# Mutating a minibinder against small ubiquitin-related modifier 2

The target is small ubiquitin-related modifier 2 (SUMO2).

Target sequence: MNNDHINLKVAGQDGSVVQFKIKRHTPLSKLMKAYCERQGLSMRQIRFRFDGQPINETDTPAQLEMEDEDTIDVFQQ

Starting binder sequence: SDPGDVYEQHPKVIELHQMVKSGPDLEAALRRGDAVRAELVAKKAEFPKDSAEFHYYKNNVDSVDDYREELRARIAAQ

In silico complex, binder last:
Amino acid sequence: MNNDHINLKVAGQDGSVVQFKIKRHTPLSKLMKAYCERQGLSMRQIRFRFDGQPINETDTPAQLEMEDEDTIDVFQQ
Amino acid sequence: SDPGDVYEQHPKVIELHQMVKSGPDLEAALRRGDAVRAELVAKKAEFPKDSAEFHYYKNNVDSVDDYREELRARIAAQ
Repeated sequence: MNNDHINLKVAGQDGSVVQFKIKRHTPLSKLMKAYCERQGLSMRQIRFRFDGQPINETDTPAQLEMEDEDTIDVFQQ
Repeated sequence: SDPGDVYEQHPKVIELHQMVKSGPDLEAALRRGDAVRAELVAKKAEFPKDSAEFHYYKNNVDSVDDYREELRARIAAQ
């Protein structure tokens, strides 16, 4: 649906950014898995944070009140 | 869940989005959207139906079409 998606940036510690569209009610775990697959990383090796808070497996963009162009930060564990 | 739930944005679609958001010239953004759409459709046709590449290009064509629809509505409202 046209307004169902938002654009999110996933920022690595190396300054890299990958941009995704995701439906507002889709679990962010699906985005995190897509990012790991693209980067060749294991979910066990990294953590994802939004506004300094860990992102839980079942969190959705809607639940976290994410806005268009918001950034998810990636950290090595 | 469907393959359109989450997907990576194509660089030219990212650029188009910025023109839609911040550019004052809606007609120029629409012309760019038409050109980007044609390019992505041509790339999509190079891959087997239901391949990962096909879905990537299909999702990004759909994204361009969403921007084109928005632009047409805004142009009509001027």

All structures and outcomes here are computed, so each verdict reflects a prediction and not an experiment.

## 1. D2->Y + D5->T + V6->Q

In the starting binder, D2 forms a salt bridge with target K23, D5 pairs with target K23 and K30, and V6 rests against target F20, I22, K30 and L31. The design ranks far worse, leaving the starting sequence as the current lead. No reliable binding mode emerges. Removing the acids and putting a polar amide on a largely hydrophobic patch could both contribute.

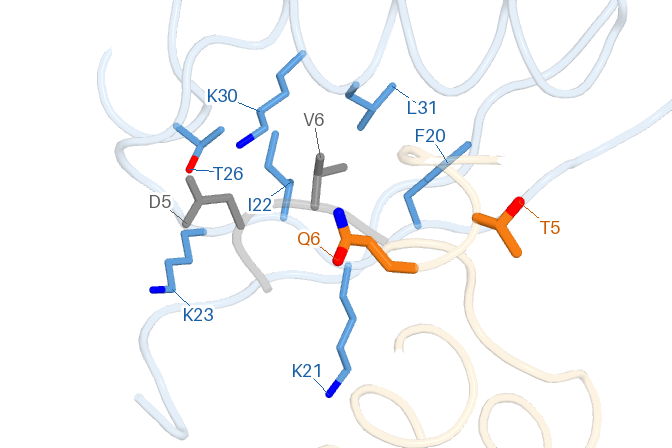
D5->T and V6->Q overlaid on the earlier pose near target F20, I22, K23, K30 and L31, with old side chains gray, new ones orange and target residues blue. Throughout, dashed lines are the polar contacts of just the one model drawn; the text counts only contacts that most of the models share.

## 2. E8->H + H17->R + D66->Y + E69->A

Binder E8, on the short strand, lies over target V18 and F20 and pairs with target R38. Binder H17 hydrogen-bonds to target N7 and E69, while binder D66 and E69 meet target N2. These mutations are predicted to diminish binding sharply and are dropped. The complex is too uncertain to trace the loss to any particular contact.

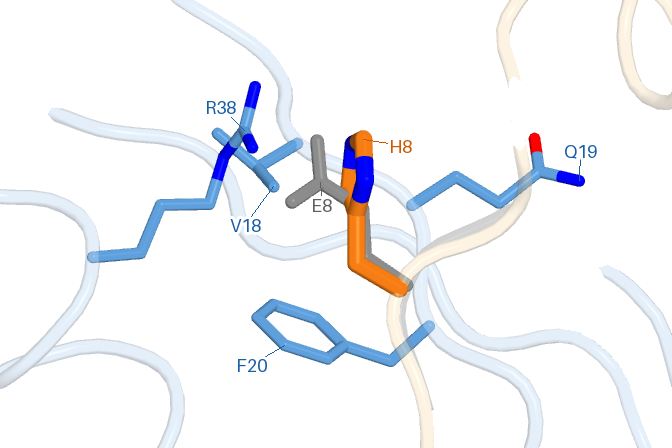
E8->H beside target V18, Q19, F20 and R38.

## 3. Y7->F + E8->R + Q9->K + E69->D

Binder Y7 and Q9 make backbone hydrogen bonds with target K21 and Q19, respectively. Between them E8 pairs with target R38, and farther along binder E69 bonds to target N2. The design underperforms badly in silico, and the current lead stands. Its placement is unreliable, though new positive charges facing a surface that carries target K21 and R38 are a plausible liability.

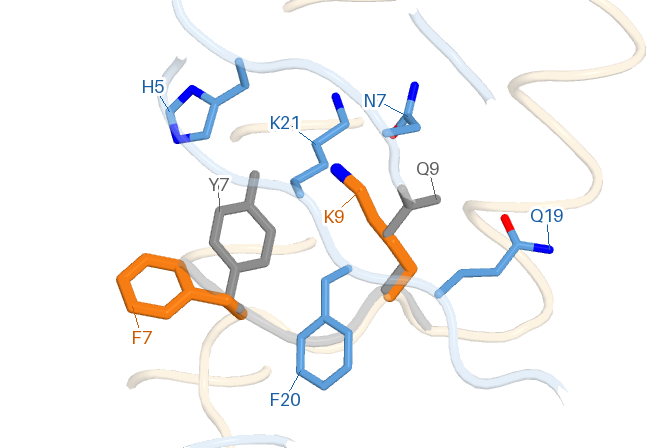
Q9->K and Y7->F overlaid on the earlier pose, with target H5, N7, Q19, F20 and K21.

## 4. S1->H + E8->R + Y67->W

Binder S1 grazes target K30, E8 offsets the charge of target R38, and Y67 hydrogen-bonds to target K21. This design is expected to be a weaker binder and is set aside. Binder R8 keeps the packing of E8 but brings a like charge close to target R38. Binder W67, lacking the tyrosine hydroxyl, only brushes target K21, and H1 makes no lasting contact. Repulsion and the lost hydrogen bond may share the blame.

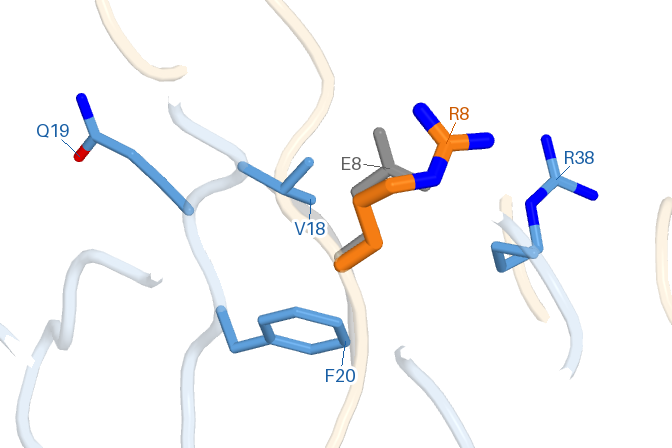
E8->R among target V18, Q19, F20 and R38.

## 5. Y7->W + H17->L + D66->H

The ring of binder Y7 leans on target K21, H17 bonds to target N7 and E69, and D66 touches target N2. The combination ranks worse than the current lead. Binder W7 retains its backbone bond and reaches target H5, but L17 and H66 make only glancing contacts, and binder S63 loses its hydrogen bond to target K21. The larger indole may unsettle its surroundings, although its effect is not isolated.

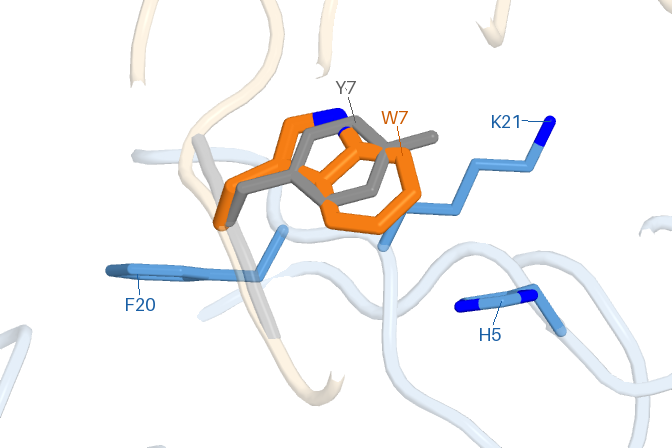
Y7->W next to target H5, F20 and K21.

## 6. I14->S + S63->A + E69->D

All of these sit on the binder's helices: I14 presses against target Q19, while S63 and E69 hydrogen-bond to target K21 and N2, respectively. The set is predicted to be harmful and is not kept. Binder S14 now hydrogen-bonds to target Q19, A63 rests on target K21, and D69 disengages. Binder V6 and Q9 also lose contact with target F20, suggesting that the bulk of I14 may help seat the strand.

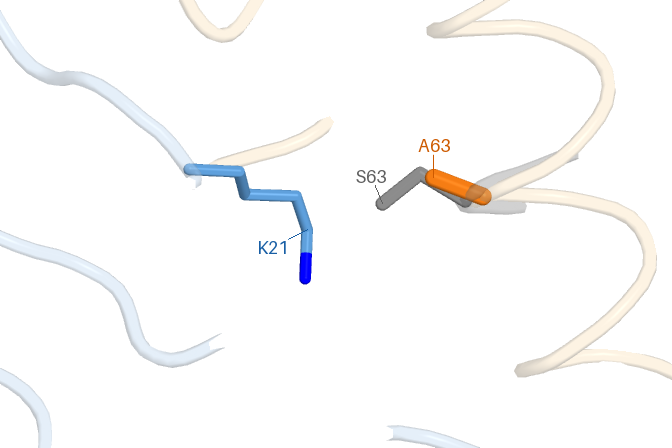
S63->A beside target K21.

## 7. D5->E + Y7->N + Y67->W

Binder D5 holds target K23 through both backbone and side chain and also pairs with target K30. Binder Y7 and Y67 both contact target K21. In silico, the design underperforms the current lead. Binder E5 keeps the salt bridge to target K30 but lets go of target K23, N7 retains only its backbone bond, and W67 shifts to target M1. Side-chain length, as well as charge, appears to matter at binder position 5, and losing the ring at 7 may add to the cost.

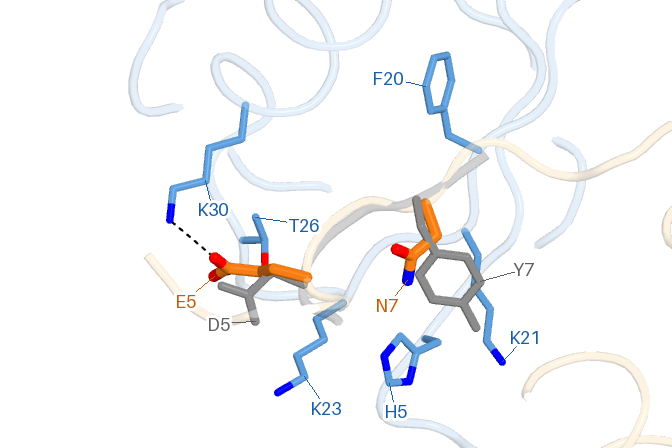
D5->E and Y7->N near target K21, K23, T26 and K30.

## 8. S1->T + G4->T + D5->R + Y7->V

Binder S1 skims target K30, the G4 backbone bonds to target H5, D5 bridges target K23 and K30, and Y7 covers target K21. Together the mutations are predicted to diminish binding, so none is retained. Binder R5 keeps its backbone bond but trades the salt bridges for a like charge near target K30. Binder T4 loses its hydrogen bond and V7 its packing. Charge reversal is a likely cause, among several.

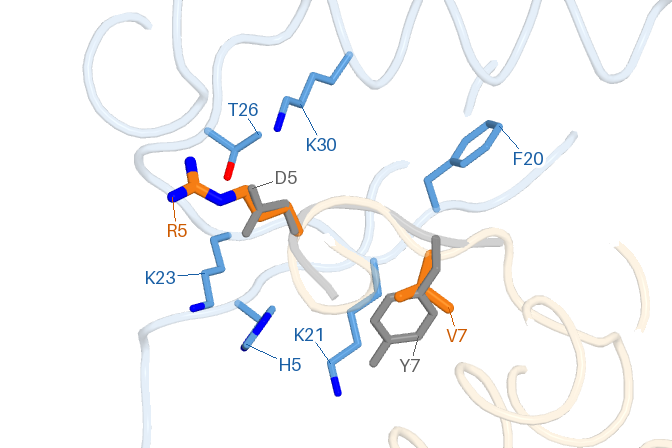
D5->R and Y7->V with target H5, K21, K23 and K30.

## 9. Y7->F + Q9->A + K43->E

Binder Y7 lies against target K21, Q9 spreads across target N7, Q19, F20 and K21, and K43 has no stable partner on the target. The design outperforms the starting sequence in silico and becomes the current lead. Binder F7 preserves the ring packing and backbone bond, so the hydroxyl seems dispensable. Binder A9 touches less of the target but keeps its backbone bond to target Q19. A small side chain may ease that pairing, though the contacts do not clearly explain the gain.

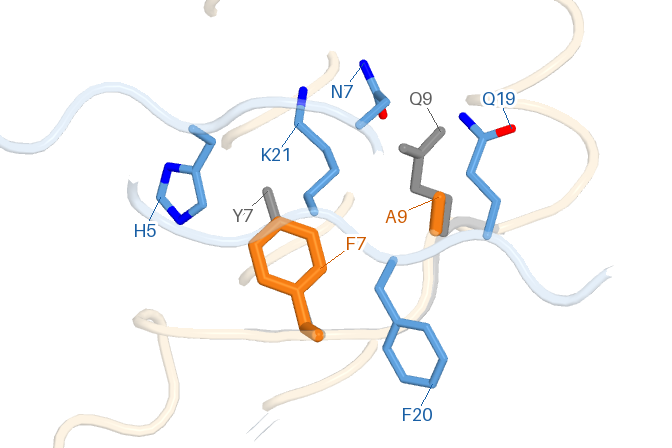
Q9->A and Y7->F alongside target H5, N7, Q19, F20 and K21.

## 10. E8->V + K12->G + P24->K + E69->A

Binder E8 contacts target V18 and F20 and forms a salt bridge with target R38. In the current lead, binder K12, P24 and E69 make no persistent target contact. This set is predicted to boost binding, and all of it is carried forward. Binder V8 packs against the same residues without the salt bridge. Valine favors strand geometry and suits nonpolar neighbors, which may outweigh the lost charge pair, but the other mutations could contribute indirectly.

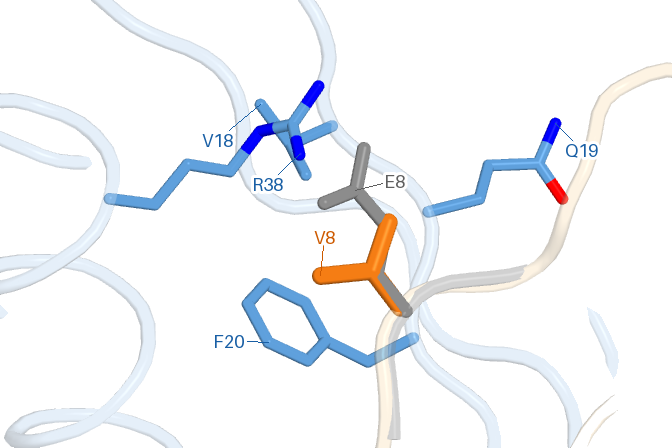
E8->V against target V18, Q19, F20 and R38.

## 11. V61->I + S63->A + R68->M

Of these residues on the binder's third helix, only S63 steadily touches the target, now by packing against its K21. The mutations are predicted to be harmless but bring no gain, so the current lead stays. Binder A63 makes the same contact, implying that the serine hydroxyl adds little here, while I61 and M68 remain off the interface.

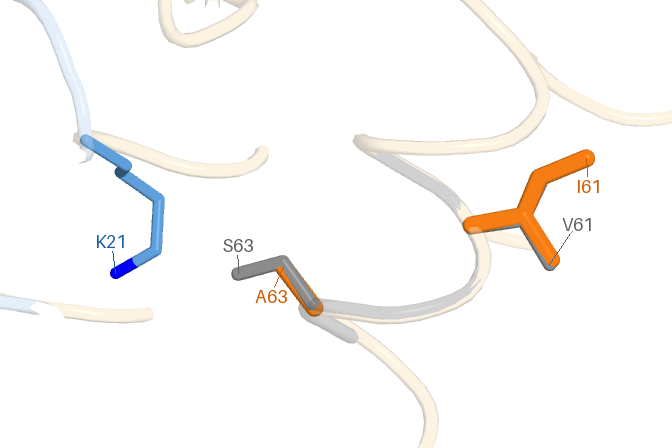
S63->A and V61->I, shown with target K21.

## 12. S1->Y + D5->Q + H17->Y + E70->Y

Binder S1 and E70 lightly touch target K30 and N3, respectively. Binder D5 pairs with target K23 and K30, and H17 bonds to target D68 and E69. The result is expected to be a much weaker binder and is discarded. Binder Y17 keeps the hydrogen bonds and Y70 gains contact with target M1, but neutral Q5 replaces the salt bridges with a hydrogen bond to target K30. The added packing apparently cannot offset the lost charge, and the bulky tyrosines may carry their own cost.

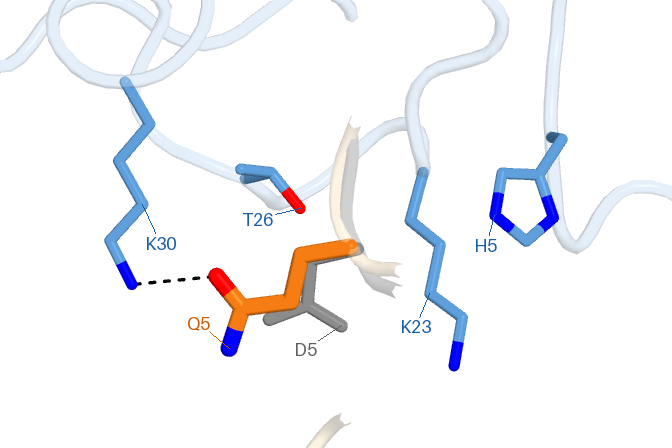
D5->Q near target H5, K23, T26 and K30.

## 13. S1->D + S63->A + R68->M

Binder S1 brushes target K30, S63 rests on target K21, and R68 has no regular target contact. The design ranks level with the current lead and does not replace it. Binder D1 still only grazes target K30, and A63 again preserves the packing, consistent with an essentially unchanged interface.

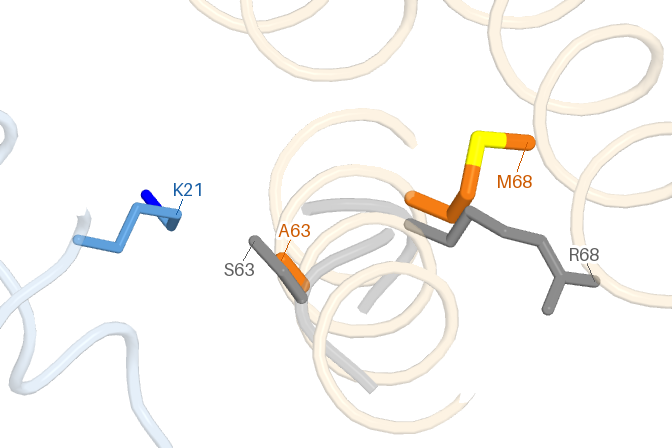
S63->A and R68->M, shown with target K21.

## 14. S1->D + K49->P + V61->I

Binder S1 makes its marginal contact with target K30, whereas loop residue K49 and helix residue V61 lie outside the interface. Predicted binding is about the same, and the current lead is kept. This time binder D1 does form a salt bridge with target K30. An ion pair at a chain end, probably mobile and exposed to water, may be worth little.

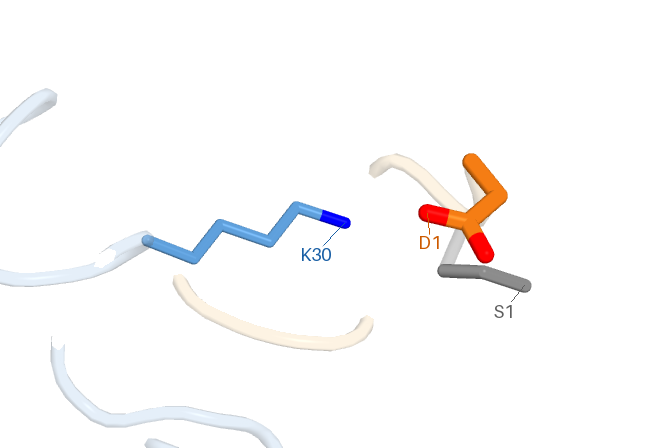
S1->D beside target K30.

## 15. A9->V + H17->S + K24->A + E43->K

Binder A9 touches target Q19 and K21, H17 engages target N7, D68 and E69, and K24 and E43 have no steady partners. The design neither outperforms nor underperforms in silico and is not adopted. Binder V9 keeps the backbone bond and adds contact with target F20, while S17 loses touch with the target. Either these effects cancel, or the histidine's contacts matter less than they appear to.

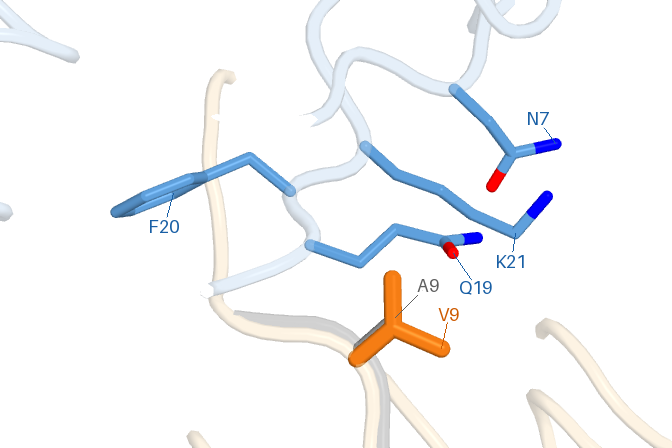
A9->V among target N7, Q19, F20 and K21.

## 16. D5->S + I14->H + K21->N

Binder D5 pairs with target K23 and K30, I14 leans on target Q19, and binder K21 forms a salt bridge with target D68. The design ranks worse, so the current lead holds. Binder S5 and N21 offer hydrogen bonds to target K30 and D68 in place of salt bridges, while H14 keeps its packing and adds a bond to target E69. Poorer charge complementarity is a likely explanation.

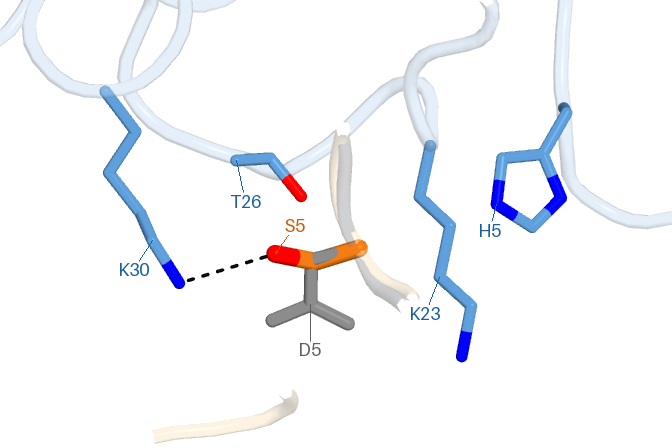
D5->S near target H5, K23, T26 and K30.

## What the predictions favor

The best overall is design 10, which ranks far better than the start and has a confidently predicted interface. It carries Y7->F + E8->V + Q9->A + K12->G + P24->K + K43->E + E69->A.

Final sequence: SDPGDVFVAHPGVIELHQMVKSGKDLEAALRRGDAVRAELVAEKAEFPKDSAEFHYYKNNVDSVDDYRAELRARIAAQ

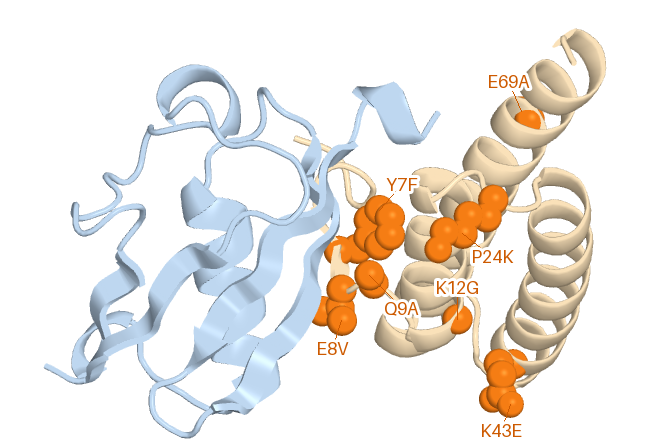
The final complex, with the target pale blue, the binder pale orange and side chains that differ from the start as orange spheres.

The predictions favor a binder whose residues 5 to 9 pair, backbone to backbone, with target Q19, K21 and K23. Along this segment they prefer aspartate at 5 for target K23 and K30, valine at 6 for target I22 and L31, and phenylalanine at 7 against target K21. Valine at 8 suits target V18 and F20, and a small nonpolar residue fits at 9. From the helices, binder I14 supports target Q19, binder K21 pairs with target D68, and binder Y67 bonds to target K21. Serine or alanine serves at binder position 63.

Every design that replaces binder D5 ranks worse, even with glutamate. The predictions also disfavor designs with glutamine at binder position 6, arginine or histidine at 8, a polar residue at 14, tryptophan at 7 or 67, or no ring at 7. Because the mutations always come in groups, each preference remains an inference.